Antibody Fv variants against a limonene-1,2-epoxide hydrolase domain

The target was a bacterial limonene-1,2-epoxide hydrolase domain-containing protein: MVKPVEIVESFLHALSEREMGVIMSFFNEESSWQNVPHPPPNGVQEIELMFSPIIRKSSKVQWDILSAAYVGNRAWLERIDRFWIDGAEYSVQCNGVFEFDLSKGKIMTVRDYVDLGEWRERLTLARLNE

The starting binder was an antibody Fv with a heavy chain (HC) and a light chain (LC): VH: EVQLVESGGGLVQPGGSLRLSCAASGFTFSDYWMNWVRQAPGKGLEWVGQIRSKESGLTTHYAESVKGRFTISRDDSKNSLYLQMNSLKTEDTAVYYCARLNLDNGYSFDYWGQGTTVTVSS VL: DIVMTQTPLSLSVTPGQPASISCKSSQSVVLRYEIYLFNWVLQKPGQSPQRLIYEATNRASGVPDRFSGSGSGTDFTLKISRVEAEDVGVYYCMQFWLGPTFGQGTKLEIK

The predicted pose of the binder on its target:
């Protein structure tokens, strides 16, 4: 029986290797990845649209787990998702709820929570001070 | 010098079929996701569908207005993209463009062909 | 489907004057990592469409710096600081998230 932590560790490793085929292998046509509150992409093809731009732009990817909780077929992962683009590190701190199919080793649903509004406000204030 | 050249347009009756081709040159065709976009006379642009690269699984995606009637395919050995259109309707009358999707620049269509005209009329 | 709504649908501008075109999406086209899947396309009279702006703000190669894109979330703007005769045509916004869709187009004419 595959444990949720093993699925998570393998998925994070696939991200760090930036191998799109391996990353997508963690999903199937029933999978969804929601960046709350937006409608989720569903299935491998739509999830690929979400990942492909940032993976292709990045020279390095590293998602660091800050804290985690595992209960049954679920995980709560507090993370820093780090990307290096054109020599600069870009990071997004988020908290996500993951649900798995443990028999197949697949990620079935993700609900990610991040405050993108605060980030936009900081950029606006920076431009107003020029 | 990236070039995309569409062909195969013409006059067809409602219910008929037509196959469009797009010949690509000046780039590694097999690495790119390719799209069809159409423009009815005097109207705006409408996305028709997409076929992805072999690395991305050669999957196809379609607008609801054409799903089940149109089939997109590619032949990487001939640098060619195809659109098989079946059960054509008068509302399918348009100029059909082949467009290359740039995966490195925010999923934008960086090159377009000259278009080929399809007229569906009695 | 994400609906893209452009305003105005027609614009008549004196050469040398600025122009501004607005596009509003029915849903956010920025879902993660601040990458905007939003583009501007120009179709000059009698020509095929051509890429103008990608990722909301970046000019495509060969596009003059009098063109600029801005916006966030659901509200996007294309500005031309000084309109020239060669700028005539139809400007489309488009998104490439969850099924690509285009705005209705804005026809730019010289007054």
């Amino acid at each position: 029986m595959v444990k949720p932590v093993e699925i998570v560790e393998s998925f994070l490793h696939a991200l760090s290797e930036r191998e799109m085929g391996v990353i997508m292998s963690f999903f199937n046509e029933e999978s969804s990845w929601q960046n709350v509150p937006h409608p989720p992409p569903n299935g491998v093809q739509e999830i690929e649209l979400m990942f492909s731009p940032i993976i292709r732009k990045s020279s390095k990817v590293q998602w660091d787990i800050l804290s985690a909780a595992y209960v049954g077929n679920r995980a709560w992962l507090e993370r820093i998702d780090r990307f290096w683009i054109d020599g600069a590190e870009y990071s997004v701190q988020c908290n996500g709820v993951f649900e798995f199919d443990l028999s197949k080793g697949k990620i079935m649903t993700v609900r990610d929570y991040v405050d993108l509004g605060e980030w936009r406000e900081r950029l606006t204030l920076a431009r107003l001070n020029e | 010098e990236v070039q995309l050249v569409e062909s195969g347009g013409g006059l067809v009756q409602p219910g008929g079929s037509l196959r469009l081709s797009c010949a690509a040159s000046g780039f590694t065709f097999s690495d790119y996701w390719m799209n069809w976009v159409r423009q009815a006379p005097g109207k705006g642009l409408e996305w028709v569908g997409q076929i992805r690269s072999k690395e991305s699984g050669l999957t196809t995606h379609y607008a609801e207005s054409v799903k089940g009637r149109f089939t997109i395919s590619r032949d990487d050995s001939k640098n060619s993209l195809y659109l098989q259109m079946n059960s054509l309707k008068t509302e399918d009358t348009a100029v059909y463009y082949c467009a290359r999707l740039n995966l490195d620049n925010g999923y934008s269509f960086d090159y377009w062909g000259q278009g080929t005209t399809v007229t569906v009329s009695s | 489907d994400i609906v893209m709504t452009q305003t105005p649908l027609s614009l008549s501008v004196t050469p040398g004057q600025p122009a501004s075109i607005s596009c509003k999406s029915s849903q956010s086209v920025v879902l993660r990592y601040e990458i905007y899947l939003f583009n501007w396309v120009l179709q000059k009279p009698g020509q095929s469409p051509q890429r103008l702006i990608y990722e909301a703000t970046n000019r495509a190669s060969g596009v003059p710096d009098r063109f600029s894109g801005s916006g966030s979330g659901t509200d996007f703007t294309l500005k031309i600081s000084r309109v020239e005769a060669e700028d005539v045509g139809v400007y489309y916004c488009m998104q490439f998230w969850l099924g690509p869709t285009f705005g209705q187009g804005t026809k730019l004419e010289i007054k």

The site included a helical stretch of the target between Q45 and K57, where nonpolar L49, M50, F51, P53 and I54 lay between acidic E46 and E48 and basic R56 and K57. Strands supplied W33, W63, D81, F83 and V92, a loop supplied H38, P39 and P41, and another helical segment supplied L116, W119 and R120.

All structures and binding outcomes here were computed, and none came from an experiment. Binder residues carry HC or LC, and residues without a prefix belong to the target. Numbering is sequential along each chain and follows no antibody scheme. Each step was made on the best design up to that point, called the reference, and compared with it.

In step 1, LC R32->M was predicted to be probably indistinguishable from the starting design. The methionine, in CDR-L1, was modelled against target W33, M50, F51 and W63, a nonpolar group suited to its side chain. The start could not be placed reliably on the target, so there were no earlier contacts for comparison, and the new ones did not explain the lack of gain. The start remained the reference.

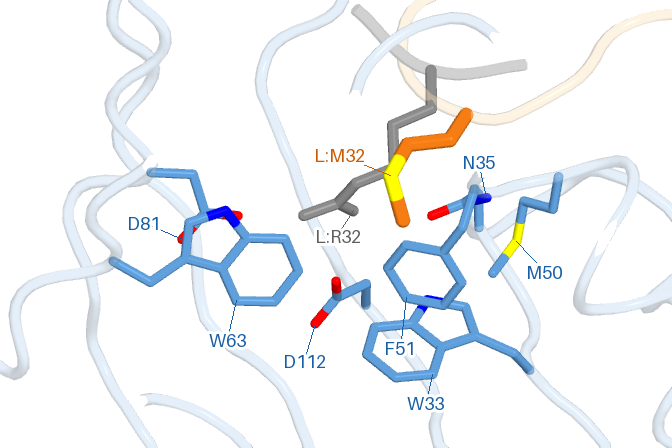
LC R32->M is shown with the old side chain in gray, the new one in orange, and target W33, N35, M50, F51, W63, D81 and D112 in blue. The close-ups each come from a single predicted structure, whose polar contacts are dashed; the text goes by what most predictions agree on, which may be fewer bonds.

The computed outcome of step 2, LC L31->D, was an essentially unchanged complex. The replacement exchanged a nonpolar CDR-L1 side chain for an acidic one. Neither version gave a dependable binding geometry, so no contact could account for the result, and the aspartate was not kept.

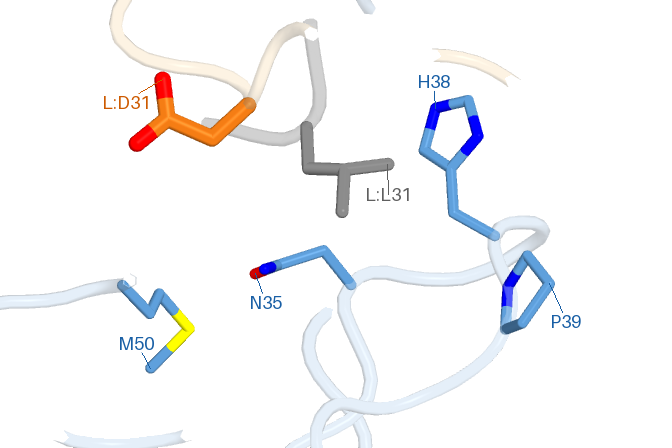
LC L31->D is shown with target N35, H38, P39 and M50.

Step 3, LC Y33->A + LC E34->M, was flagged as a predicted loss of affinity. The pair removed an aromatic ring and a negative charge from adjacent CDR-L1 positions. The binder's placement was uncertain before and after, and the loss could not be assigned to either replacement. Both were dropped.

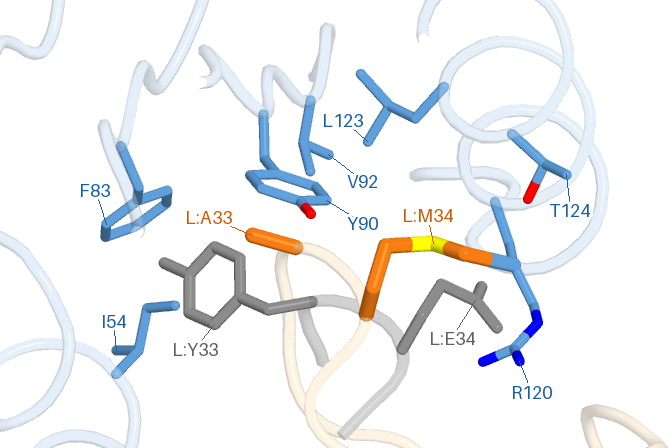
LC Y33->A + LC E34->M is shown with target I54, F83, Y90, V92, R120, L123 and T124.

In step 4, modelled binding by the HC S56->T variant resembled that of the reference. Threonine retained the hydroxyl at this CDR-H2 position and added a methyl group. The complex was still too poorly defined for contacts to be read, and serine was retained.

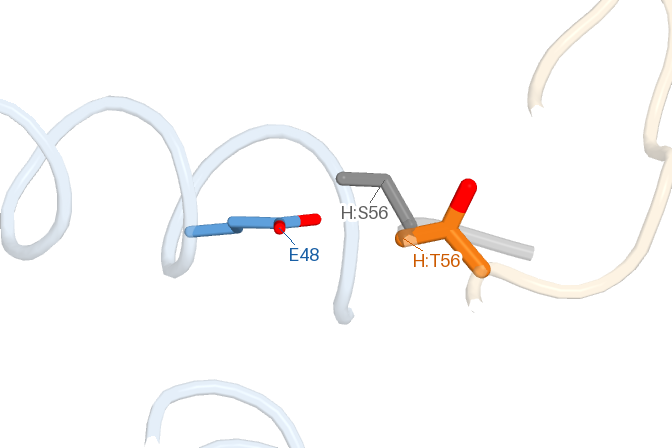
HC S56->T is shown with target E48.

Following LC L31->A in step 5, the complex was predicted to be far more stable. The binder now took a defined position, with the alanine just grazing target L49, M50 and P53. Such slight contact suggested that the gain came from removing a leucine that had kept CDR-L1 from settling against the helix. Aspartate, larger than alanine and charged, had offered no such benefit. This variant became the reference.

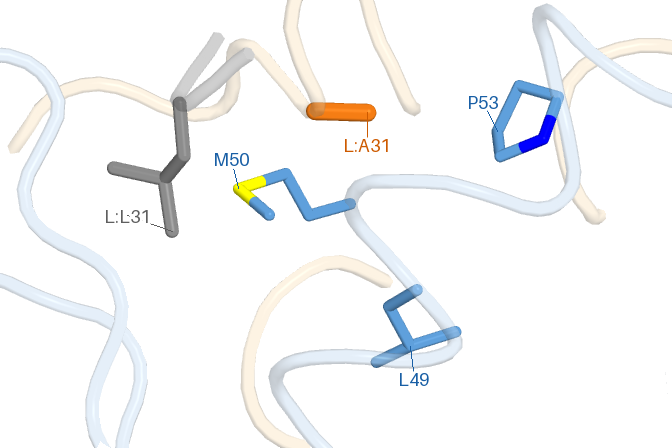
LC L31->A is shown with target L49, M50 and P53, with the old binder superimposed on the new pose.

In step 6, the LC R32->M variant was predicted to engage the target much more strongly than the reference did. Arginine had touched M50, hydrogen-bonded to N35 and formed salt bridges with D81 and D112, but it also lay near the like charge of R79. Methionine instead nestled among target W33, M50, F51, I54 and W63, with a main-chain hydrogen bond to the M50 backbone. Nearby, LC V30 and LC E34 gained contact with H38, while HC R52 lost its salt bridge to E48.

A flexible nonpolar side chain apparently suited this aromatic pocket well enough to outweigh the lost salt bridges. The same replacement had made no difference in step 1, so its benefit depended on LC A31. The design carrying both became the reference.

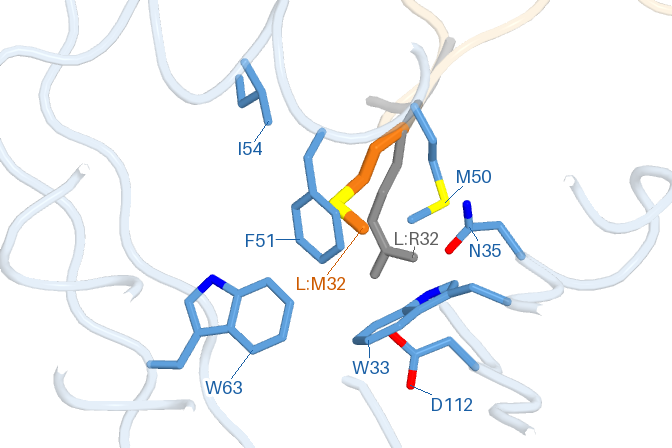
LC R32->M is shown with target W33, N35, M50, F51, I54, W63 and D112.

Step 7, LC V30->Q + LC W97->K, was predicted to bind far more loosely than the reference. In CDR-L1, valine had rested against H38, whereas glutamine found no lasting partner. In CDR-L3, tryptophan had covered P41, E46, L49 and M50, whereas lysine only brushed P39 and L49. Lost nonpolar contact was the likely cause, although the share of each replacement was unresolved. Neither was kept.

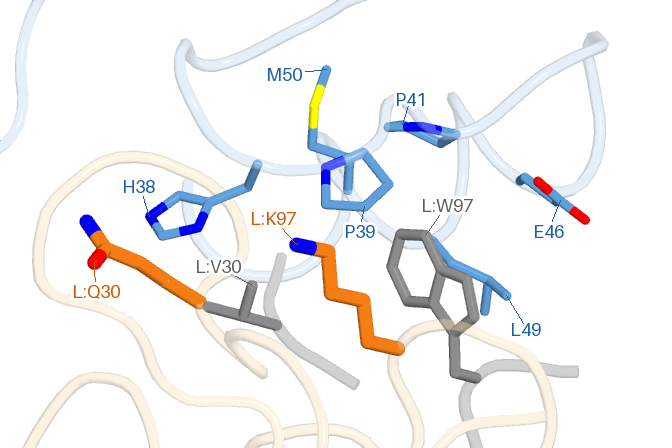
LC V30->Q + LC W97->K is shown with target H38, P39, P41, E46, L49 and M50.

In step 8, HC D104->H left the computed stability of the complex about the same. The CDR-H3 aspartate had formed a salt bridge with R56. Histidine hydrogen-bonded to the R56 backbone and, through its own backbone, to K57. One set of polar contacts seemed to substitute for the other, and the reference stood.

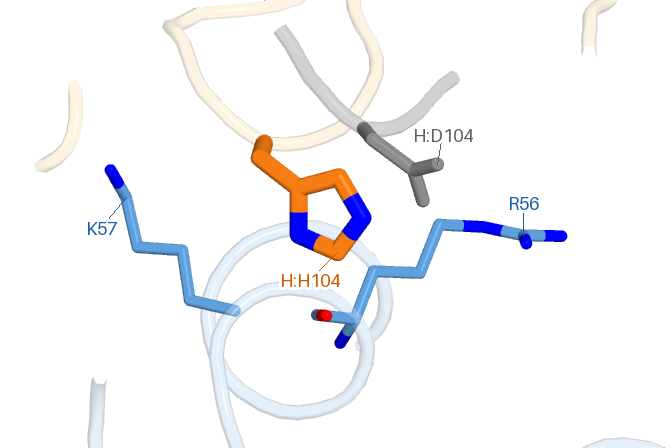
HC D104->H is shown with target R56 and K57.

Step 9, HC Y107->D, was flagged as roughly neutral for predicted affinity. The CDR-H3 tyrosine had lain against L49 and P53 and hydrogen-bonded to S52. Aspartate paired with R56 instead, while HC D104 lost its own bridge to that residue. The salt bridge had in effect moved, and the tyrosine contacts appeared dispensable. The replacement was not carried forward.

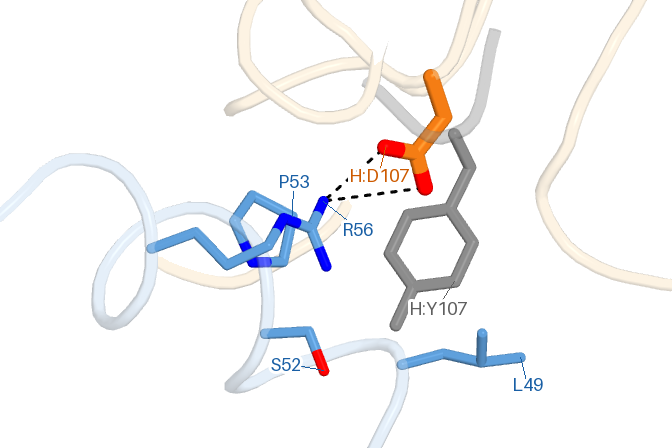
HC Y107->D is shown with target L49, S52, P53 and R56.

In step 10, predicted binding by the LC L37->G variant trailed that of the reference. The CDR-L1 leucine had leaned on target L49, and glycine made no persistent contact. HC W33 moved against E48 and L49 but evidently did not compensate. The missing nonpolar contact, or the extra loop flexibility that glycine allows, could explain the loss. Leucine was retained.

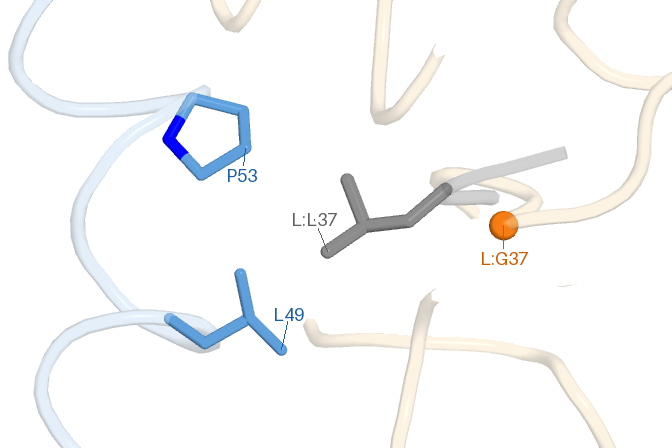
LC L37->G is shown with target L49 and P53.

Following LC W97->D in step 11, the modelled complex was less stable. Aspartate gave up the tryptophan's contacts with P41, L49 and M50 and remained beside E46, bringing like charges together. Taken with step 7, this suggested that the patch favored a broad nonpolar ring over a charged side chain. Tryptophan stayed.

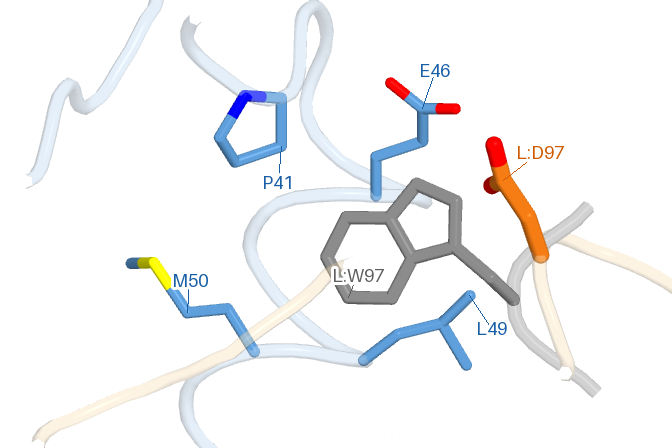
LC W97->D is shown with target P41, E46, L49 and M50.

In step 12, the HC Y107->V + LC Y33->F variant was predicted to engage the target about as strongly as the reference did. Valine kept contact with P53 but not with L49 or S52. In CDR-L1, phenylalanine lost the tyrosine's hydrogen bond to D81 and its contact with V114. It still sat against F83, V92 and W119 and kept the backbone hydrogen bond to W119. The ring may therefore have mattered more than the hydroxyl, although opposing effects of the two replacements could not be excluded. The pair was not adopted.

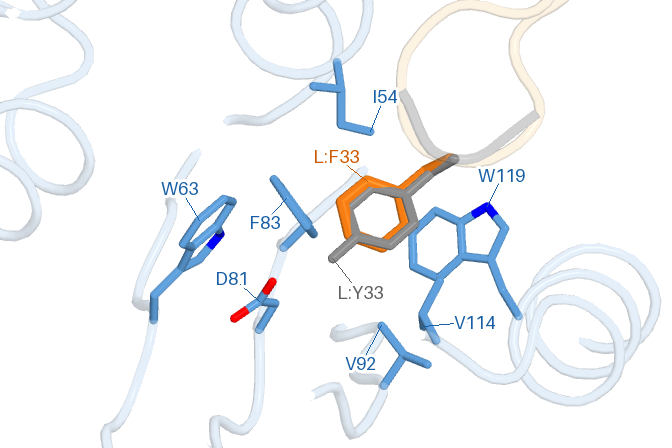
LC Y33->F is shown with target I54, W63, D81, F83, V92, V114 and W119.

Step 13, LC N58->V, was probably indistinguishable from the reference in computed binding. The CDR-L2 asparagine had hydrogen-bonded to R127, which valine only skimmed. That bond lay outside the main site and seemed to contribute little, as is common where water can replace a partner. The reference was unchanged.

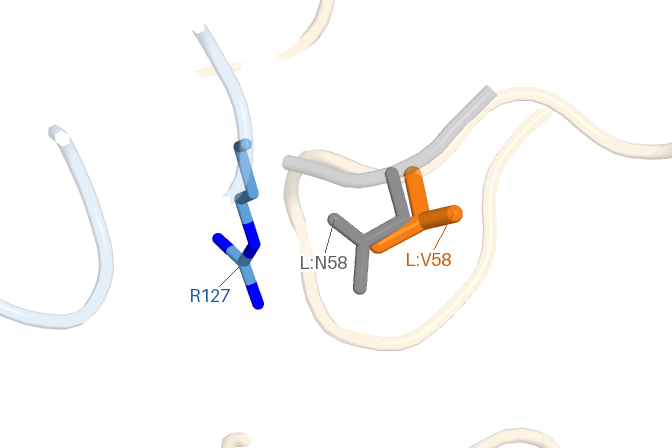
LC N58->V is shown with target R127.

The predicted outcome of step 14, LC E34->Q, was a strongly destabilized complex. The CDR-L1 glutamate had formed a salt bridge with R120, hydrogen-bonded to H38 and touched L116. Glutamine lay against L116 and W119 with neither polar interaction, and LC S28 and LC V30 lost contact with P39 and H38, respectively. Because the two side chains are nearly the same size, the result pointed to the negative charge. Glutamate was retained.

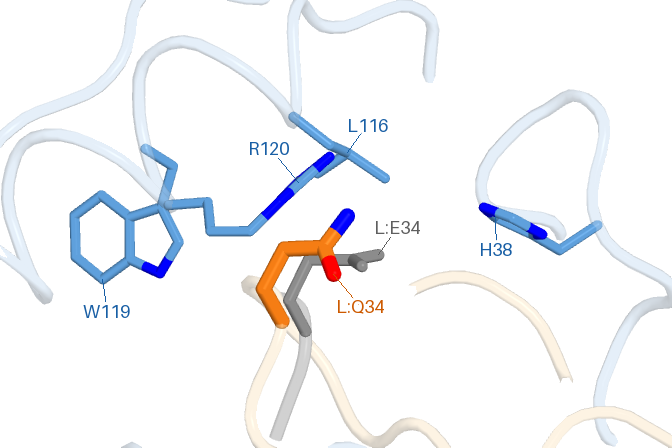
LC E34->Q is shown with target H38, L116, W119 and R120.

Step 15, HC L58->Y + HC Y107->V, was flagged as a predicted gain in affinity. Neither leucine nor tyrosine at HC 58, in CDR-H2, made sustained contact with the target. At HC 107, the tyrosine's contacts with L49, S52 and P53 gave way to a light touch on P53 and K57. Elsewhere, HC D31 gained a backbone hydrogen bond to R56 and HC W33 settled against E48 and L49, while HC D104 lost its salt bridge.

The heavy chain may have seated itself better, but similar HC W33 contacts had appeared in steps 10 and 12 without a gain. The contacts thus did not fully explain the result, and neither replacement could be credited alone. Both entered the reference.

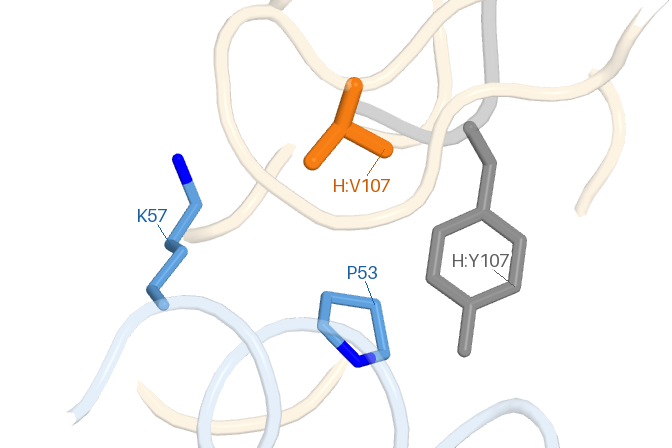
HC Y107->V is shown with target P53 and K57, with the old binder superimposed on the new pose.

In step 16, modelled binding by the HC R52->Q variant fell far behind that of the reference. The CDR-H2 arginine had lain along Q45, hydrogen-bonded to its backbone and formed a salt bridge with E48. Glutamine merely rested against Q45. HC W33 also lost L49 and S52, and HC D31 lost its bond to R56, suggesting that the arginine's reach and charge helped hold the heavy chain on the helix. Arginine was retained.

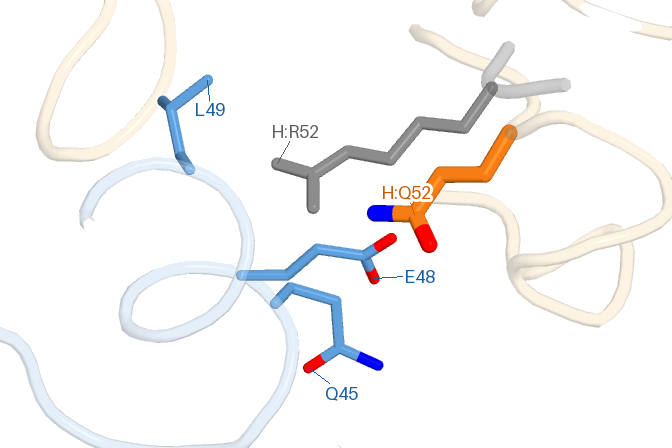
HC R52->Q is shown with target Q45, E48 and L49.

The best design overall came from step 15 and carried LC L31->A + LC R32->M + HC L58->Y + HC Y107->V. Its interface was modelled with confidence, and it was predicted to bind far better than the start. Its sequence was: VH: EVQLVESGGGLVQPGGSLRLSCAASGFTFSDYWMNWVRQAPGKGLEWVGQIRSKESGYTTHYAESVKGRFTISRDDSKNSLYLQMNSLKTEDTAVYYCARLNLDNGVSFDYWGQGTTVTVSS VL: DIVMTQTPLSLSVTPGQPASISCKSSQSVVAMYEIYLFNWVLQKPGQSPQRLIYEATNRASGVPDRFSGSGSGTDFTLKISRVEAEDVGVYYCMQFWLGPTFGQGTKLEIK

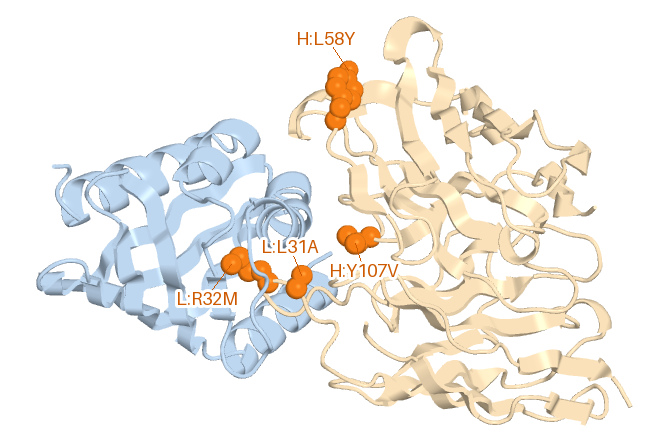
The whole final complex is shown with the target in pale blue, the binder in pale orange and the side chains that differ from the start as orange spheres.

Against this target, the predictions favored an interface built around CDR-L1. It called for a small residue at LC 31 together with methionine at LC 32, which occupied the pocket of target W33, M50, F51 and W63. It also called for a negative charge at LC 34 facing R120, and probably an aromatic ring at LC 33 against F83, V92 and W119. Along the helix, the predictions favored leucine at LC 37 on L49, tryptophan at LC 97 over P41, L49 and M50, and arginine at HC 52 opposite E48. HC Y58 and HC V107 were favored as a pair, while HC 104, HC 107 and LC 58 tolerated the single replacements tried. The models argued against bulk or charge at LC 31, arginine at LC 32, glycine at LC 37 and a charged residue at LC 97, and especially against neutralizing LC E34 or HC R52.